Designing a minibinder against a TNase-like protein

The surface this binder covers runs from a loop near the target's N terminus, across several strands, to a short stretch of helix. The target is a TNase-like domain-containing protein from Alphaproteobacteria, possibly one domain of it, and the 72-residue binder meets it mainly with its third and fourth helices.

Target sequence: MTSPAAAPAQSLAAGACRAIDGDTLRCGEERVRLLGIDAAEKKGHCRQGRVCAPGNPEAHRAALQRLVSARITIMPVKRDRYGRMVAIVQSAGGINLSCAMLAEGASYVARWDDRKMIWRSCASTVRRANHL

Starting binder: EMTRAERYAELVIRLLRKGVSAEDAEKKLPEDMKPAFRAFIKSLKENGLTDLSPAELKNIFLNYLYMFEDEQ

Predicted starting complex, target first:
């Protein structure tokens, strides 16, 4: 059961999180999924007929890893069916990590973008990612 | 052009950085934005978000405004 109100934003020190792949962090025991994006997947992990984020999975993971090497702020949005915290994450200076990963070639997934928060925060980056 | 949400977010963050109390900054917001502002302030107090830049604070409040909208 997810909390009905937005959970409080949290600040985490540099190095508190590790990138598992280009859209998921592990921060202690929490898995944190970046809202609204789908990073490149290993061959065989993208179902036929689905839109897959193009690109190199390790390049996306490494890009995310670099972004979390500094202090980050996590704003929980909800939990998914796998128990991961789906969140808006920003690095120092106000860089939205979903926007940054879109610039690295991750795909925007509108149906995952709760209340269009990524679309609204990353408008120009989202449009480029969707070739509009 | 900035959206209505962006304009008010910029205003209240500027007021807070000048030392205006959360209570007084809240009075400058339209009624529809006050619940999001209260959640934002509670988040700052409860989690000790003390070293955030104005841009970081503005983005957090904007996201609270988006989360509290009924129009999605």
């Amino acid at each position: 059961m997810t909390s009905p109100a937005a959970a409080p934003a949290q600040s985490l020190a540099a190095g508190a999180c590790r990138a598992i792949d280009g859209d998921t962090l592990r921060c202690g025991e929490e898995r944190v999924r970046l809202l609204g994006i789908d990073a490149a997947e290993k061959k065989g992990h993208c179902r036929q007929g689905r839109v897959c984020a193009p690109g190199n999975p390790e390049a996306h993971r490494a890009a995310l890893q670099r972004l979390v090497s500094a202090r980050i702020t996590i704003m929980p949005v909800k939990r998914d069916r796998y128990g991961r915290m789906v969140a808006i994450v920003q690095s120092a200076g106000g860089i939205n990590l979903s926007c940054a990963m879109l610039a690295e070639g991750a795909s925007y997934v509108a149906r995952w973008d709760d209340r269009k928060m990524i679309w609204r925060s990353c408008a120009s980056t989202v449009r480029r990612a969707n070739h509009l | 052009e900035m959206t209505r949400a962006e304009r008010y977010a910029e205003l209240v963050i500027r007021l807070l950085r000048k030392g205006v109390s959360a209570e007084d900054a809240e009075k400058k917001l339209p009624e529809d934005m006050k619940p999001a502002f209260r959640a934002f302030i509670k988040s700052l107090k409860e989690n000790g978000l003390t070293d955030l830049s104005p841009a970081e604070l503005k983005n957090i409040f904007l996201n609270y405004l988006y989360m509290f909208e009924d129009e999605q």

Every structure and binding outcome here is a computer prediction, not a measurement. Each trial edits the binder's parent sequence, meaning the best design so far, and is compared with it.

Could A55E + E56Y strengthen binding? Prediction: no, it likely weakens it. On the fourth helix, binder Glu56 forms a salt bridge with target Arg71. Tyrosine gives that up for hydrogen bonds to target Thr73 and Gln90, while position 55 still only grazes target Gly93. Binder Asp51 takes over the bridge, but binder Asn59 loses its bond to Gln90, and the exchange apparently does not pay.

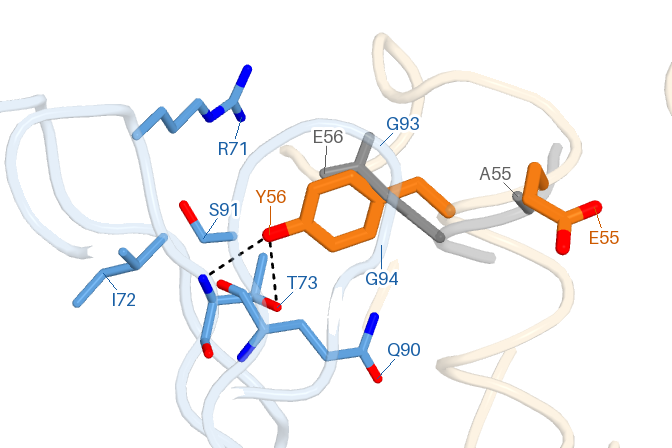
E56Y and A55E near target Arg71, Thr73 and Gln90, with old side chains gray, new ones orange and target residues blue. Throughout, dashed lines are the polar contacts of just the one model drawn; the text counts only contacts that most of the models share.

Is L52P + Y64E an upgrade over the parent sequence? Prediction: no, it is a large downgrade. Binder Tyr64, on the fourth helix, lies against target Met75 and hydrogen-bonds to the backbone of target Ala7 and Ala9. Glutamate keeps none of this, and the binder adopts a different pose. A charge probably suits this nonpolar patch poorly, though proline may also distort the binder's loop at 52.

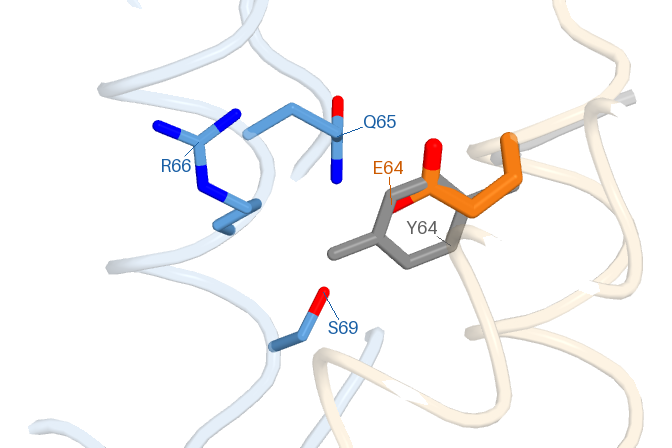
Y64E near target Gln65, Arg66 and Ser69, with the old binder laid onto the new pose.

If the parent sequence acquires L52F + A55N, which way does binding move? Prediction: downward, most likely. Phenylalanine reaches target Ser11 and Thr73, and asparagine bonds to the backbone of target Gly93. But binder Ser43 loses its bond to target Ala9, and binder Leu49 leaves Ala9 and Gln10. The new contacts seem to come at their neighbours' expense.

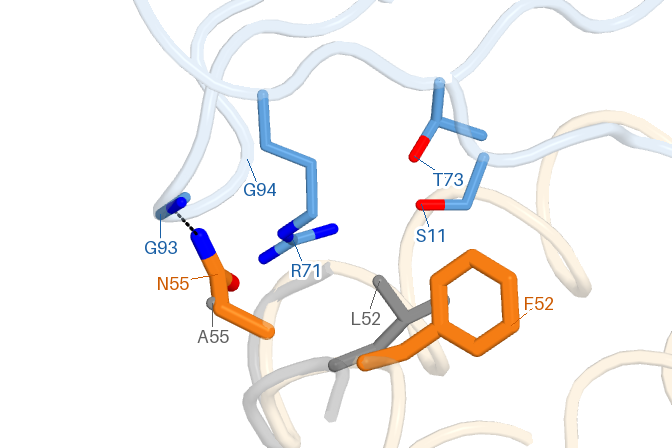
L52F and A55N beside target Ser11, Thr73 and Gly93.

Could L44V + M67Y tighten binding? Prediction: yes, it likely does. Position 44, on the third helix, has no lasting target contact either way. Near the end of the fourth helix, Tyr67 keeps methionine's contacts with target Ala6, Met75 and Met117, rests against Arg115 and adds a hydrogen bond to the backbone of Pro4. A broad ring with a polar tip plausibly fills this site better, although its effect is not isolated. Both edits enter the parent sequence.

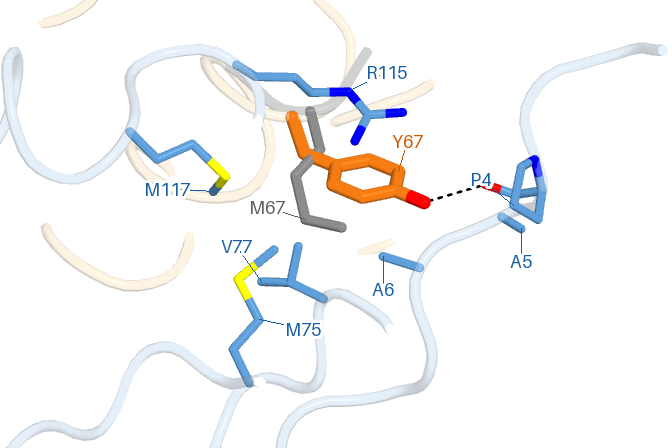
M67Y among target Pro4, Ala6, Met75, Arg115 and Met117.

Does A55V + I60L improve on the parent sequence? Prediction: yes, it is an upgrade. Valine reaches target Gly93, where alanine has no steady contact. Leucine, branching farther from the helix than isoleucine, trades target Thr73 for Ala9 and Met75. Better nonpolar packing may outweigh the loss of binder Asn59's bond to target Gln90. Both edits are carried forward.

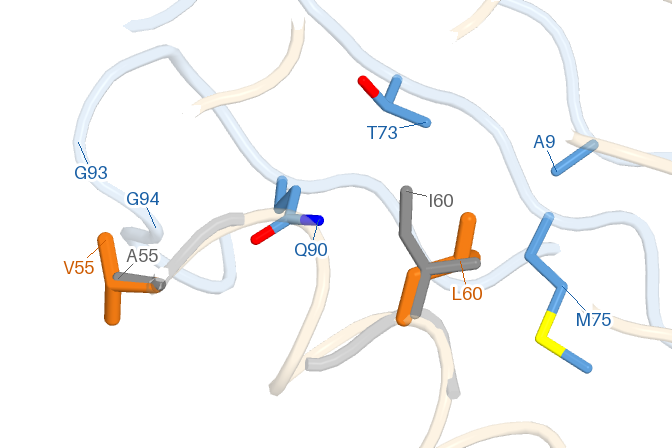
I60L and A55V with target Ala9, Thr73, Met75 and Gly93.

Where would L52Q + V55A take binding? Prediction: most likely down. Glutamine in the binder's loop gains a hydrogen bond to target Thr73, but alanine only brushes target Gly93, and binder Leu49 slips off target Ala9. The polar gain seems not to cover the lost packing.

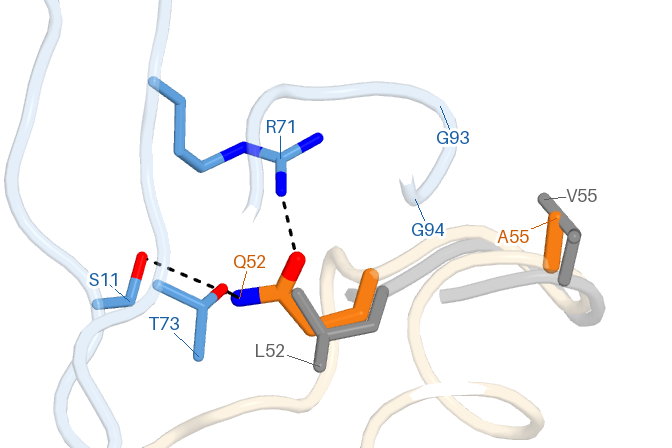
L52Q and V55A near target Thr73, Gly93 and Gly94.

Could K28E + S43A boost affinity? Prediction: no, binding likely stays level. Position 28, on the second helix, does not engage the target. On the third helix, Ala43 still sits against target Pro8 and Ala9 but lacks serine's hydrogen bond to the Ala9 backbone, suggesting that this bond is dispensable. The parent sequence stays as it is.

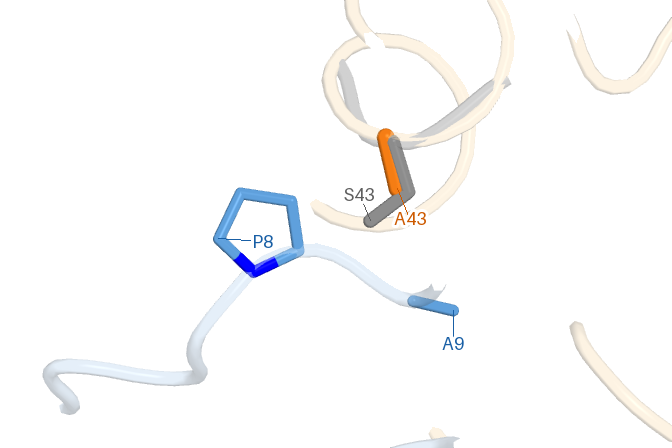
S43A beside target Pro8 and Ala9.

Is Y64R + Y66K a step up? Prediction: no, it is a steep step down. In the parent sequence, Tyr64 covers target Ala6 and Met75, and Tyr66 covers target Met117 and Arg120. With both rings replaced, the binder cannot be placed reliably. Positive charges probably suit neither the methionines nor the nearby arginine.

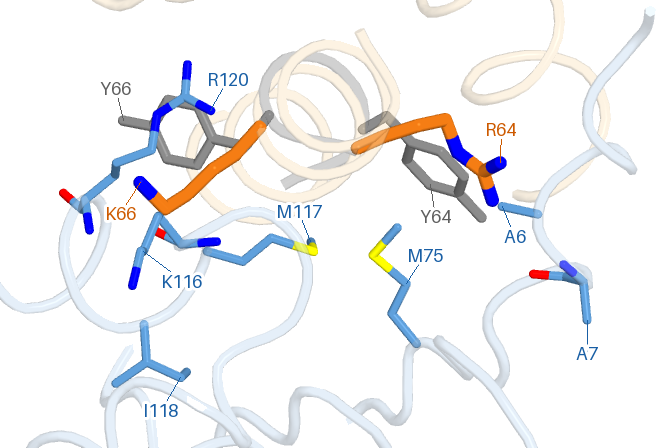
Y64R and Y66K laid onto the earlier pose, near target Ala6, Met75, Met117 and Arg120.

Suppose the parent sequence takes on L49Y + D70W: which way does binding go? Prediction: sharply downward. Binder loop residue Leu49 nestles against target Ala9, Gln10 and Ser11, while Asp70, on the fourth helix, just skims target Arg115. The variant has no dependable pose. Crowding by either ring is possible, but there are no new contacts to settle it.

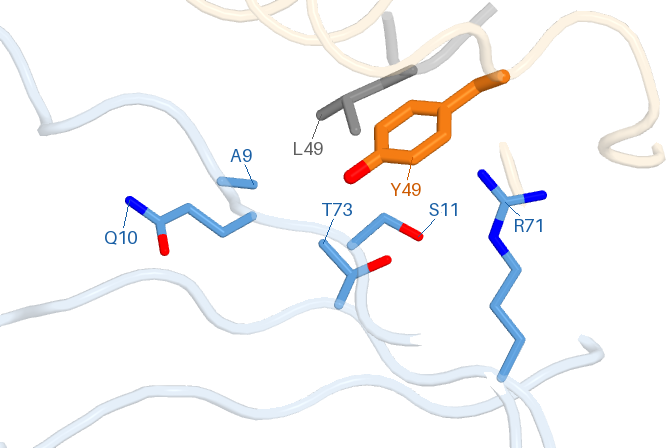
L49Y near target Ala9, Gln10 and Ser11.

Could L60K + Y64K make the binder hold more firmly? Prediction: no, it likely holds far less well. Both original side chains lie against target Met75, a helical turn apart, and with lysines there no trustworthy pose emerges. Burying charges against a methionine would be costly, which may explain it.

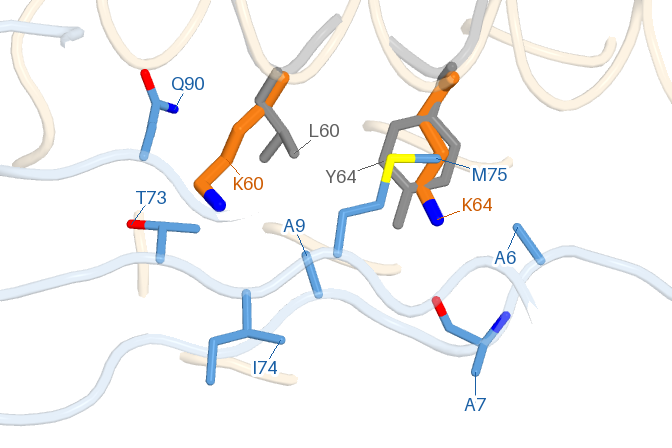
Y64K and L60K laid onto the earlier pose, near target Ala6, Ala9 and Met75.

Is S43A + K45R an upgrade? Prediction: no, it is a sideways move and is not kept. Ala43 retains only target Pro8, and position 45, also on the third helix, stays clear of the target. Binder Val55 leaves target Gly93 and binder Tyr67 loses its bond to target Pro4, so neither contact looks decisive alone.

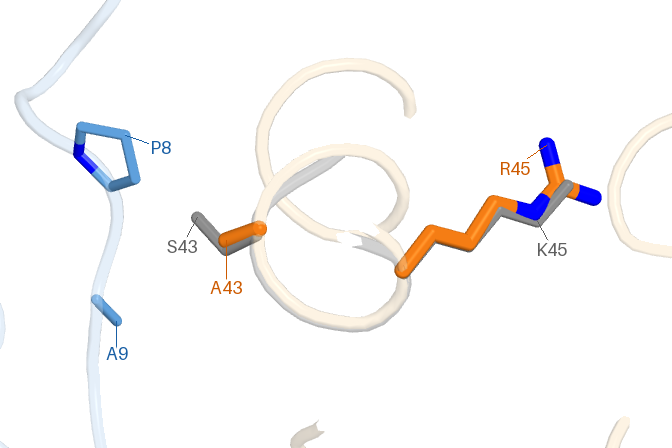
S43A and K45R, with target Pro8 and Ala9.

With L49Q + Y64F, which direction does binding take? Prediction: downward, most likely. Glutamine replaces some of leucine's packing with hydrogen bonds to target Ala9 and Ser11. Phenylalanine still covers target Ala6 and Met75, but has no hydroxyl for the Ala9 backbone, and binder Leu60 loses Met75. The drop is milder than with charged residues at 64, hinting that the ring does much of the work.

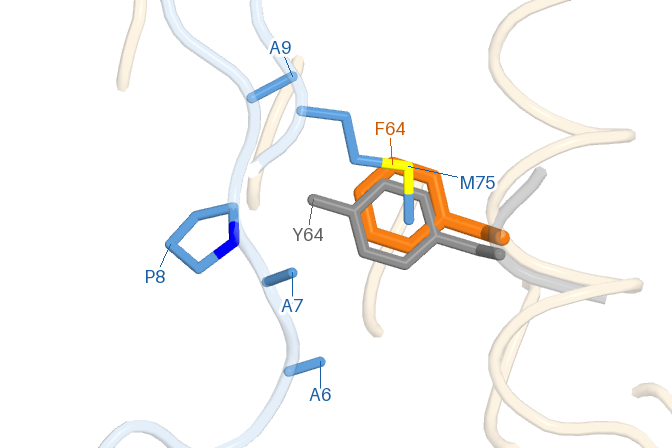
Y64F among target Ala6, Ala9 and Met75.

Could E46A + V55A raise affinity? Prediction: no, it likely lowers it. Glu46, on the third helix, has only a glancing contact with target Pro8 to lose. Alanine at 55 again falls short of target Gly93, and binder Leu49 leaves target Gln10. A second decline with V55A points toward valine being useful, though a partner edit is present each time.

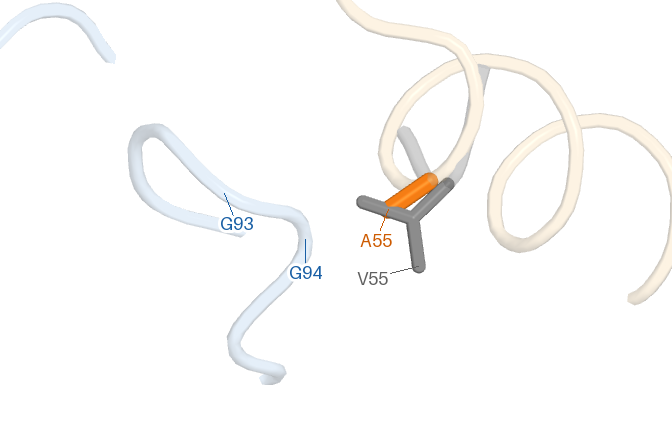
V55A beside target Gly93 and Gly94.

Is S43E + Y66V better than the parent sequence? Prediction: no, it is much worse. Glu43 bonds to the target's Ala9 backbone but no longer fits snugly against Pro8 and Ala9. Val66 still touches target Met117 and Arg120, presumably over less area. Binder Leu60 and Tyr64 both lose hold of Ala9, so the disturbance may spread beyond the edited sites.

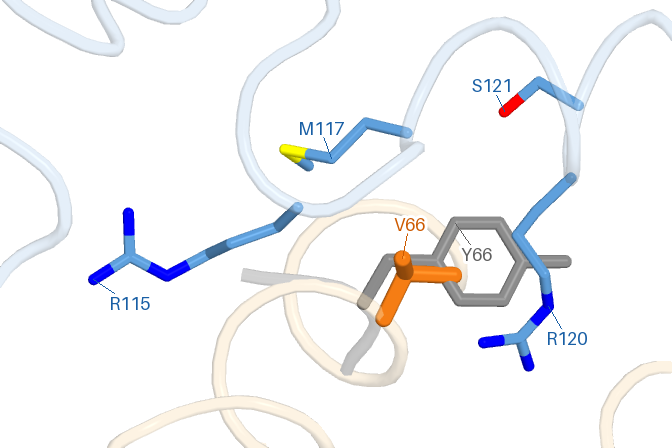
Y66V near target Met117, Arg120 and Ser121.

If E56D + Y64L is introduced, where does binding head? Prediction: far downward. Aspartate keeps the charge but is shorter, and it bonds to the backbone of target Gly93 and Gly94 instead of pairing with Arg71. Leucine keeps target Met75 but loses Ala6 and the bond to Ala9. Matching charge or greasiness is apparently not enough without the right reach.

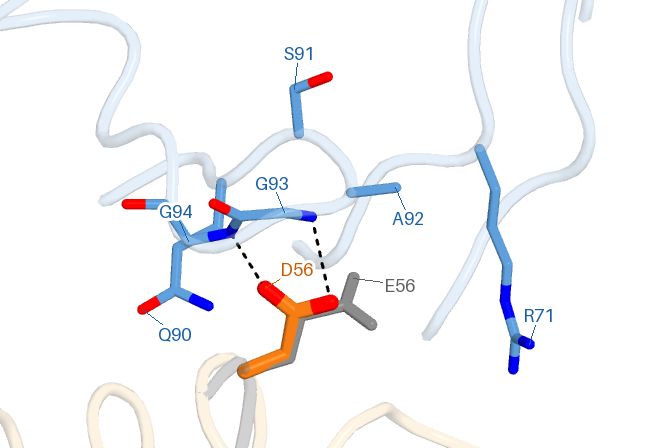
E56D near target Arg71, Ala92, Gly93 and Gly94.

Could L52I + L60K enhance binding? Prediction: no, it likely reduces it greatly, and the binder finds no convincing placement. The change at loop position 52 is conservative and at the fringe of the interface. Lysine at 60 is the likelier cause, since it brings a charge to where leucine meets target Ala9 and Met75.

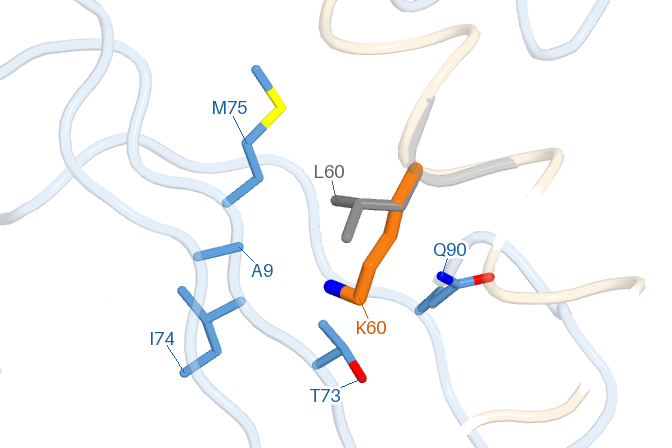
L60K laid onto the earlier pose, near target Ala9, Thr73 and Met75.

Does L60S + E69W count as an upgrade? Prediction: no, it is a major downgrade. Serine hydrogen-bonds to target Gln90 but abandons Ala9 and Met75. Late in the fourth helix, tryptophan leans on target Arg120 where glutamate formed a salt bridge, and binder Asn63 also loses target Ile88. Either the lost packing or the lost charge pair could be responsible.

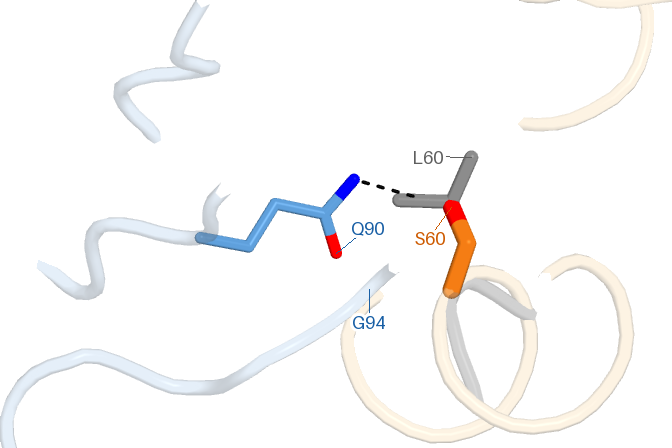
L60S near target Gln90 and Gly94, with the old binder laid onto the new pose.

Were the parent sequence to acquire S43Y + E56Y, which way would binding move? Prediction: steeply downward, with no reliable pose. Tyrosine at 56 cannot form the salt bridge to target Arg71, yet the earlier variant carrying it still docked. That casts suspicion on a bulky ring at 43, close against target Pro8 and Ala9, although the parent sequence has also changed since then.

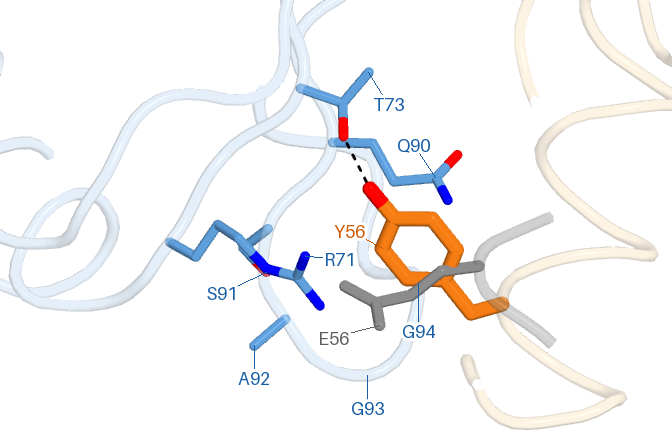
E56Y near target Arg71, Thr73 and Gln90.

The best design overall carries L44V + A55V + I60L + M67Y. It is predicted to bind better than the starting binder, and its interface is modelled with confidence.

Final binder: EMTRAERYAELVIRLLRKGVSAEDAEKKLPEDMKPAFRAFIKSVKENGLTDLSPVELKNLFLNYLYYFEDEQ

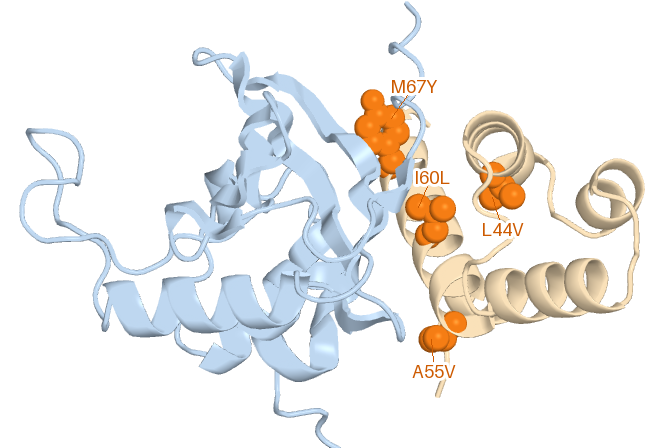
The final complex, with the target pale blue, the binder pale orange and side chains that differ from the start as orange spheres.

So what does this target want? With the caution that edits were always tested in pairs, the predictions favor a nonpolar and aromatic face on the binder's fourth helix. Leu60, Tyr64 and Tyr67 gather around target Met75 and the alanines of the N-terminal loop, with the tyrosine hydroxyls able to bond to that loop's backbone. Binder Tyr66 covers target Met117 and Arg120.

Around this core, the predictions favor glutamates at binder positions 56 and 69 to pair with target Arg71 and Arg120, leucine at 49 and valine at 55. Position 43 appears to need a small side chain, serine or alanine. Binder Asn47, Asn59 and Asn63 supply further hydrogen bonds, but are never varied.

The predictions argue against charged or small polar residues at 60, anything but tyrosine among those tried at 64, loss of the ring at 66, and bulk at 43 or 49. They also discourage trading established packing or a salt bridge for a new hydrogen bond.